User: The target is a DUF2017 family protein from Rhabdothermincola.

Target sequence: MTGLLLVARPDGNFELLASAIERQFLIGLCRELRELLARGTDDVIVRRLFPPAYPHDAEREAFYQQMVRDELRAKHLAALRTIEQTAKASTLSTDELTQWMTAVNALRLVLGTRLDITEDDWRPDIDEDDPDYGAYLAYDVLSALLARIVQALSAD

Starting minibinder: MTKKEFFKELRRLFEENPDDKEKFIAFLKERHGDELSPEDYPALGYAYLSGNYINLVVQIPIFLSR

Predicted complex (target, then binder):
């Protein structure tokens, strides 16, 4: 709720204020997505990781995706590994935090696809008995963290 | 231009011209024209139109690094 905070340091690095539970939460999500992406990119749940270039021309779009999909997948996998490798660190470099940004957004997009949330969605109140309640909470945590990362990387 | 200056200008562009992907593509060409493949511009253009500023900030570095 109030965790996963970033504080800019004078040396240009960022202090990550997070509990062990919050750090394990991120590790677990990264592992799950990395394993999903290891099986391939055909699952509809990962479709937002591969934005279209030609949404109205199926033949050009298929050719575009064939050209770029493996490279984009590799970028997402590398970013997820960076979170797993640095999730217990107290500080992150700018390069590490940039990889965190990529990975957190990937996790958010996958959860958003699972939950059928668009960038403009009005978020409804969620029943604690809903089978997806935990996924909605995760989506909120990741969205807040992503906003903090973007702000930290954009600040002078 | 620094990375921070680039994203500050991008944020202003996005806030002032949210529906003009061609102005966004021109902005990218001016600053990163030799770093992007020609077919990446339509993809980033649709990300500009369909996403919020934060998603766009994430997507641009991914395409620049490939």

All structures and binding effects here are computed by a model rather than measured.

The first round is I62S. Binder I62, in helix 4, packs against target K75 and T102. What happens?

Model: Computed binding drops sharply, and the starting sequence remains the working design. The model cannot place the variant with confidence. Serine is small and polar, so it probably cannot fill the space between the lysine's hydrocarbon stem and the threonine.

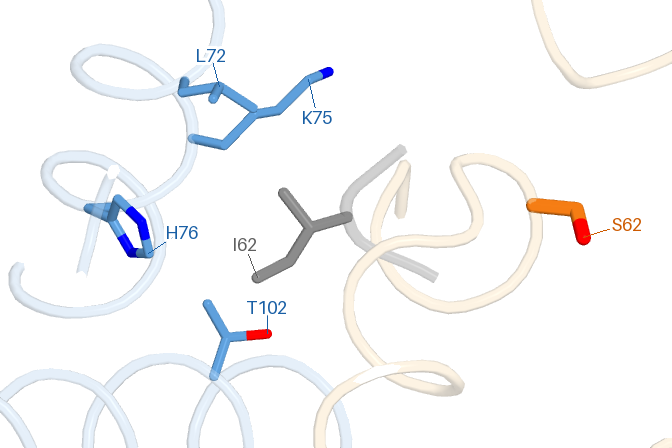
I62S laid onto the earlier pose near target L72, K75, H76 and T102, with the old side chain gray, the new one orange and target residues blue. These views use one predicted model apiece and draw its polar contacts as dashes; some don't hold up in repeat predictions, and the text doesn't count them.

User: What about S65L? Binder S65, in the same helix, hydrogen-bonds through its backbone to target K75.

Model: It is predicted to destabilize the complex and is dropped. No reliable pose emerges. Leucine has the same backbone groups, so the trouble may be extra bulk, or the loss of a hydroxyl near a charged residue.

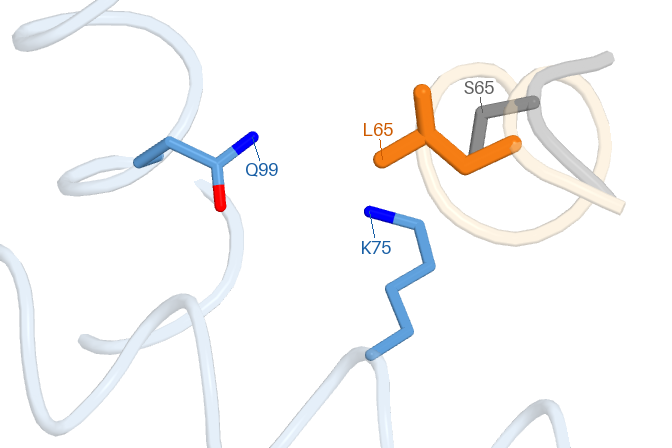
S65L beside target K75 and Q99.

User: Next is P42E, in binder helix 3, where the proline rests on target A53 and Y54.

Model: This scores above the starting sequence and becomes the working design. E42 packs on target A53, and binder E39 picks up target Y54. In helix 1, binder K3 gains a hydrogen bond to the backbone of target L153, and F7 meets target S154. Meanwhile binder K4 loses its hydrogen bond to target A155, and K8 its salt bridge to target D156. Replacing proline may relax helix 3 and let the binder settle differently.

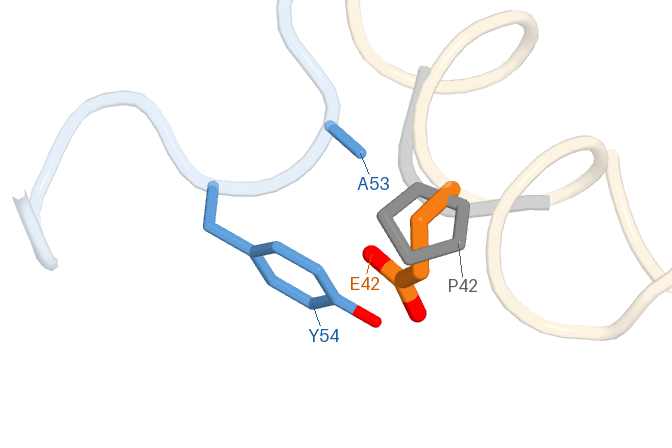
P42E next to target A53 and Y54.

User: Binder R66, the C-terminal residue, forms a salt bridge with target E71 and packs on K75. How does R66E fare?

Model: Computed binding goes down, so arginine stays. E66 finds no lasting partner and the pose shifts: binder K3 trades target L153 for a salt bridge with D95, and binder E42 leaves target A53. Losing the positive charge that paired with E71 is a likely cause.

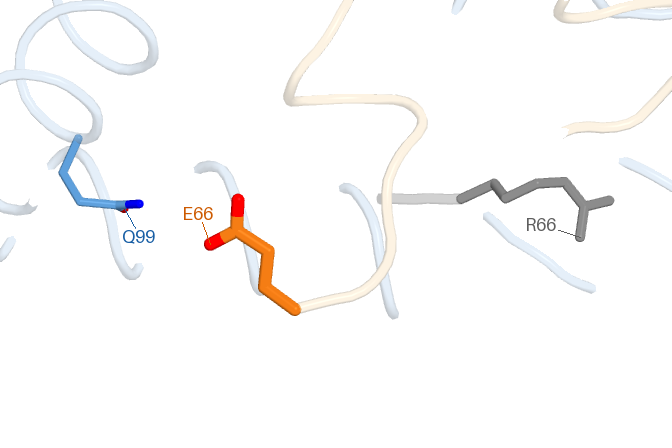
R66E near target Q99, with the old binder laid onto the new pose.

User: And K3G, at the helix 1 lysine that hydrogen-bonds to the backbone of target L153?

Model: The edit is predicted to be very harmful and is discarded. The binder's placement becomes uncertain. Glycine has no side chain to reach the target, which may leave this end of the helix unanchored.

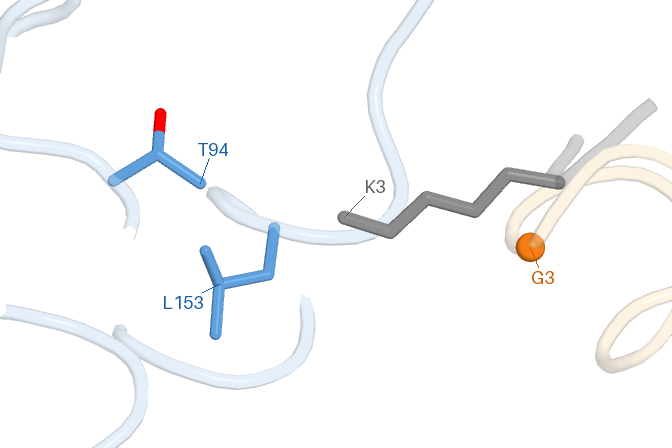
K3G with target T94 and L153.

User: R66Q puts a neutral side chain where the binder's arginine meets target E71 and K75. What is the result?

Model: It scores far below the working design, which keeps R66. There is no dependable pose. Since a neutral residue also suffers, repulsion cannot be the whole story, and arginine's charge and reach probably contribute. The contacts do not explain why glutamine fares worse than glutamate.

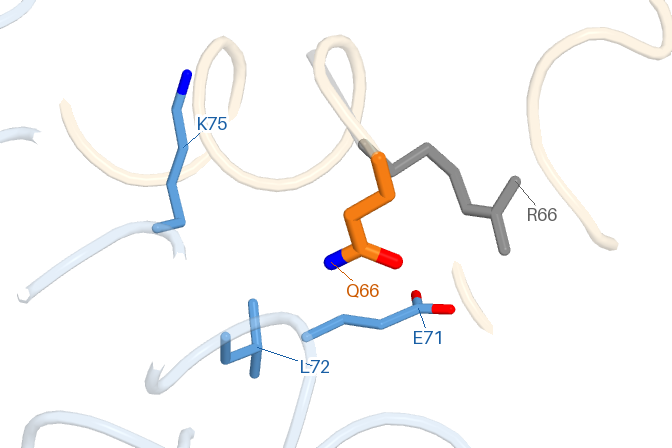
R66Q alongside target E71, L72 and K75.

User: What does F7L do? Binder F7, in helix 1, packs against target S154.

Model: Computed binding rises substantially, and L7 joins the working design. The leucine only grazes S154. Elsewhere, binder A43 gains packing on target P51 and binder N55 on target L109, while binder N52 loses its hydrogen bond to target E119 and binder I54 leaves target A147. Perhaps a smaller side chain lets the other helices seat better.

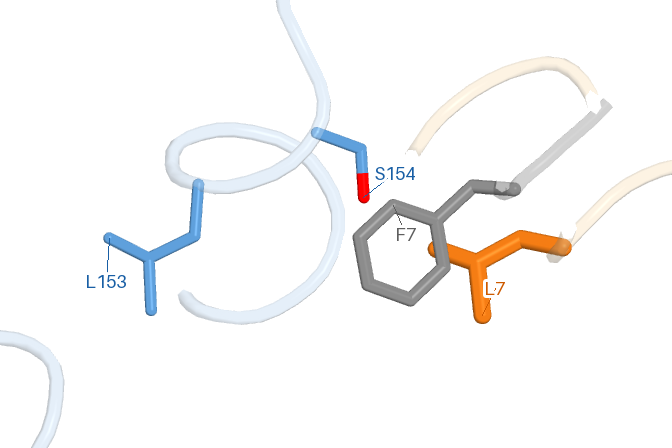
F7L by target L153 and S154.

User: Now F63M. Binder F63, in helix 4, packs on target P51 and L72.

Model: This is predicted to destabilize the complex severely, so it is not kept. M63 makes only faint contact with target P51 and Y64, and the packing just gained by binder A43 and N55 disappears. Methionine is hydrophobic, but its flexible chain probably cannot replace a broad, flat ring.

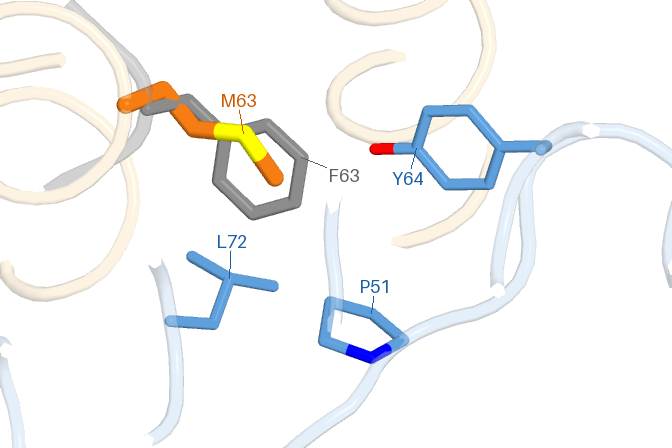
F63M among target P51, Y64 and L72.

User: In the working design, binder K3 now just brushes target L153 and S154. How does K3A do?

Model: Computed binding falls steeply, and the lysine stays. The model finds no pose it trusts. Alanine suits helices, so glycine's flexibility alone is unlikely to explain the earlier loss. Lysine's length or charge seems to matter, though its light contacts do not account for so large an effect.

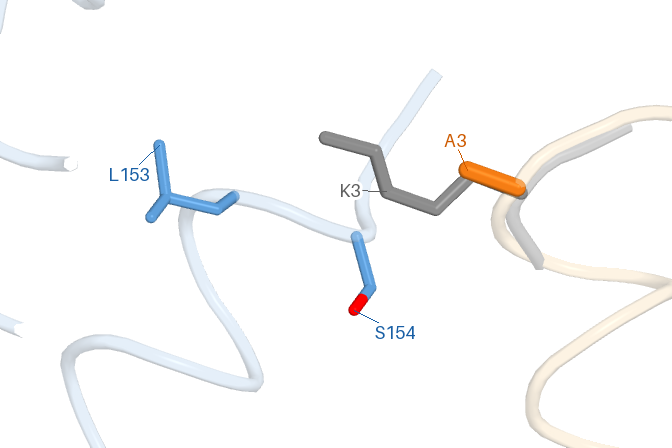
K3A laid onto the earlier pose, near target L153 and S154.

User: What about F63E, replacing the binder ring that sits on target P51 and L72?

Model: It scores far below the working design and is set aside. No convincing pose is found. A carboxylate would be costly to bury against proline and leucine, and it offers little nonpolar surface.

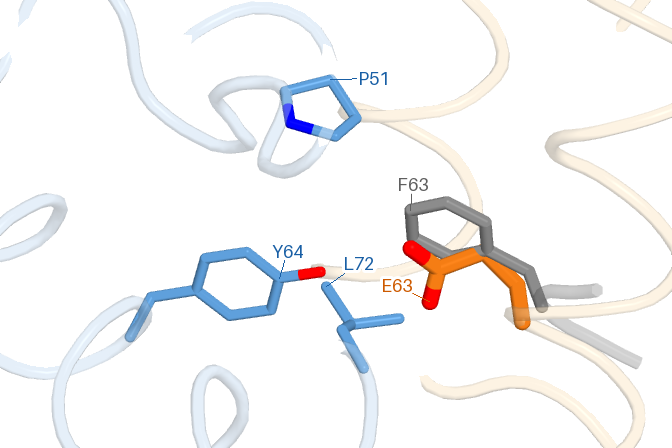
F63E with target P51, Y64 and L72.

User: F63R puts a positive charge at that same spot against target P51 and L72. What follows?

Model: The prediction is a large drop in binding, so F63 remains. R63 hydrogen-bonds to target Y64, but binder D40 loses its own bond to that tyrosine, and binder A43 comes away from target P51 and Y64. The new polar contact apparently cannot repay the lost ring packing and the disturbance to helix 3.

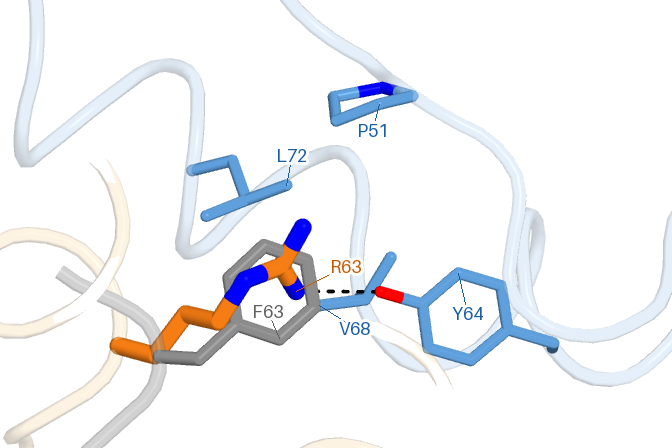
F63R amid target P51, Y64, V68 and L72.

User: And F63L, with leucine in place of the ring on target P51 and L72?

Model: It is predicted to be harmful, though less so than the other replacements here, and is not adopted. L63 lightly touches target Y64 and V68. The pose shifts, and binder E39 and D40 both lose target Y64. Together, these variants suggest that the site needs phenylalanine's size and shape as well as its hydrophobicity.

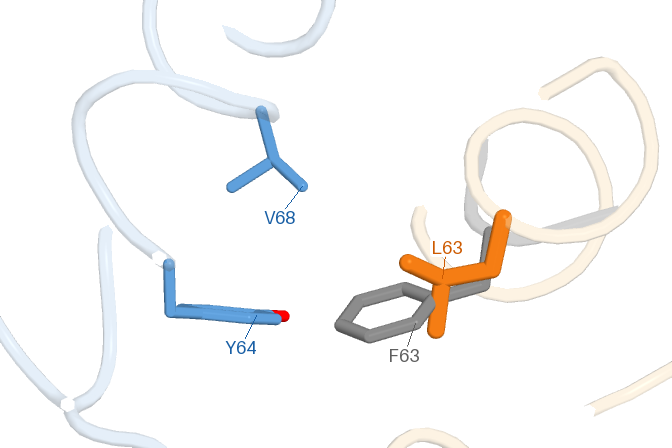
F63L near target Y64 and V68, with the old binder laid onto the new pose.

User: Binder E39, in helix 3, packs on target Y54 and Y64. What does E39A change?

Model: The edit is predicted to be harmless but brings no gain, so the working design keeps E39. Alanine packs on the same tyrosines. That contact probably relies on atoms close to the binder's backbone, with little need for the carboxylate.

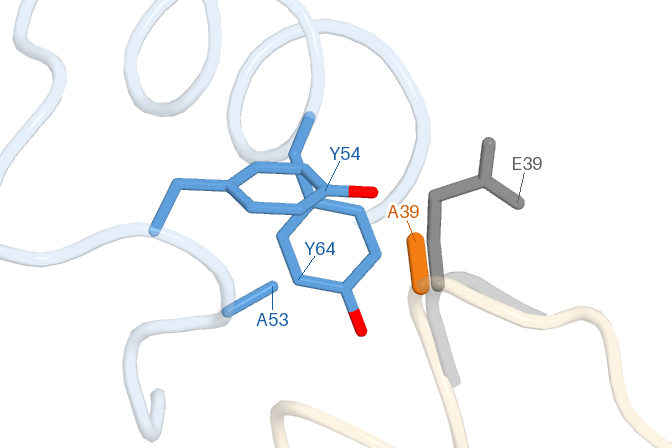
E39A beside target A53, Y54 and Y64.

User: Next is L7H, where the binder's leucine grazes target S154.

Model: Computed binding is about level, and L7 stays. H7 hydrogen-bonds to S154, and binder I54 regains target A147. The new bond may merely offset the cost of taking polar groups out of water. Leucine and histidine are both smaller than phenylalanine, which fits a preference for moderate size here.

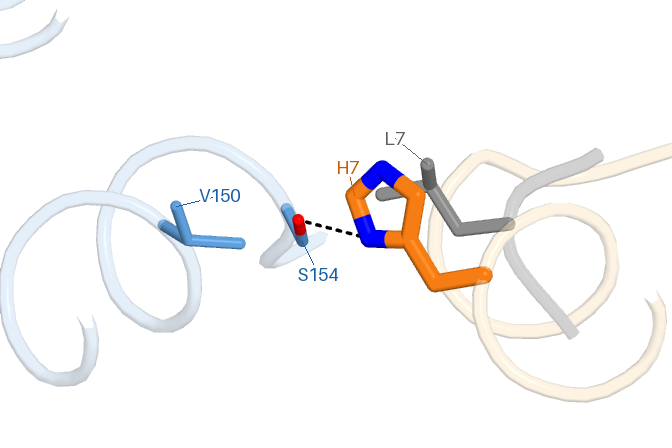
L7H with target V150 and S154.

User: How about V57I? Binder V57, in helix 4, has only slight contact with target V150.

Model: It scores below the working design, so valine is retained. I57 does pack on V150, which means the added contact does not explain the result. The extra methyl group may crowd the interface.

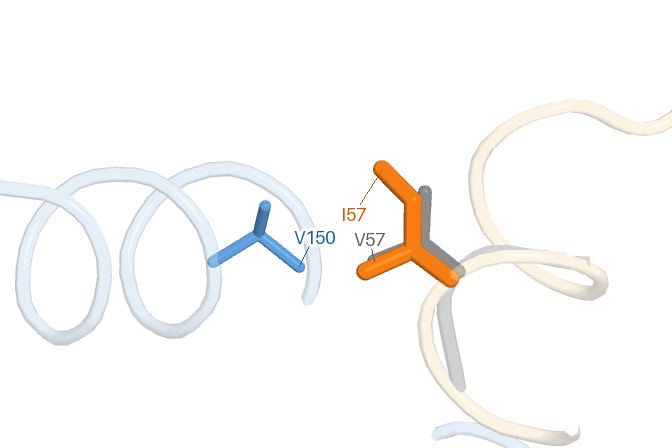
V57I next to target V150.

User: Binder I54, also in helix 4, packs against target L146. What happens with I54E?

Model: This is predicted to stabilize the complex, and it enters the working design. E54 packs on target L146 and V150, and binder V58 gains target T102, while binder N52 loses its packing on target E119. Glutamate's stem may supply the nonpolar contact while its charged tip stays in water. Target R108 is nearby and could favor a negative charge, but no salt bridge is predicted.

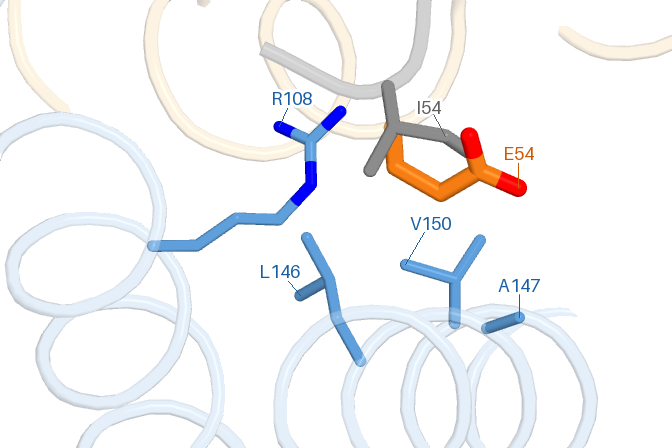
I54E among target R108, L146, A147 and V150.

User: What about Y46N? Binder Y46, in helix 3, lies against P52 and P55 in a target loop.

Model: Computed binding goes up, and the edit is carried forward. N46 hydrogen-bonds to the backbone of target P52 and A53. Binder K4 recovers its bond to target A155 and L7 packs on target S154, while binder A47 leaves target P51. A short amide seems to suit this loop's exposed backbone better than a bulky ring does.

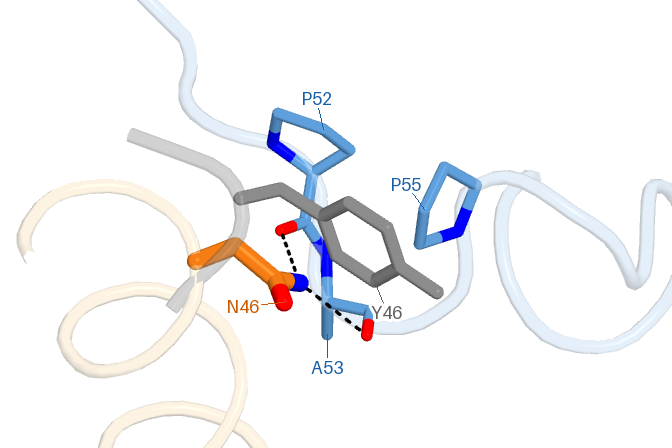
Y46N by target P52, A53 and P55.

User: Which design comes out best overall?

Model: The one carrying F7L/P42E/Y46N/I54E. It scores far above the start, and its predicted interface is confident.

Final sequence: MTKKEFLKELRRLFEENPDDKEKFIAFLKERHGDELSPEDYEALGNAYLSGNYENLVVQIPIFLSR

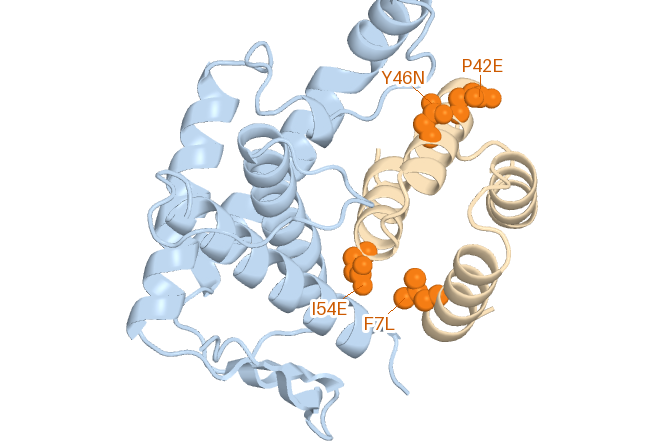
The final complex, with the target pale blue, the binder pale orange and the side chains that differ from the start as orange spheres.

User: What does this target want from a binder?

Model: The predictions favor a nonpolar core on binder helix 4: an aromatic F63 against target P51 and L72, I62 against target K75 and T102, and a compact V57 by target V150. Around that core, they favor glutamate at binder position 54, a small polar S65 near target K75, and a positive R66 paired with target E71.

On helix 3, they favor glutamate over proline at 42 and an asparagine at 46 that bonds to the target's loop backbone, while 39 tolerates alanine. On helix 1, they favor lysine at 3 and a medium-sized residue at 7, either leucine or histidine.

The edits predicted to weaken binding, and so to avoid, are shrinking K3 or I62, removing the ring at 63, neutralizing or reversing the charge at 66, and adding bulk at 57 or 65. An extra contact alone is no assurance of better computed binding.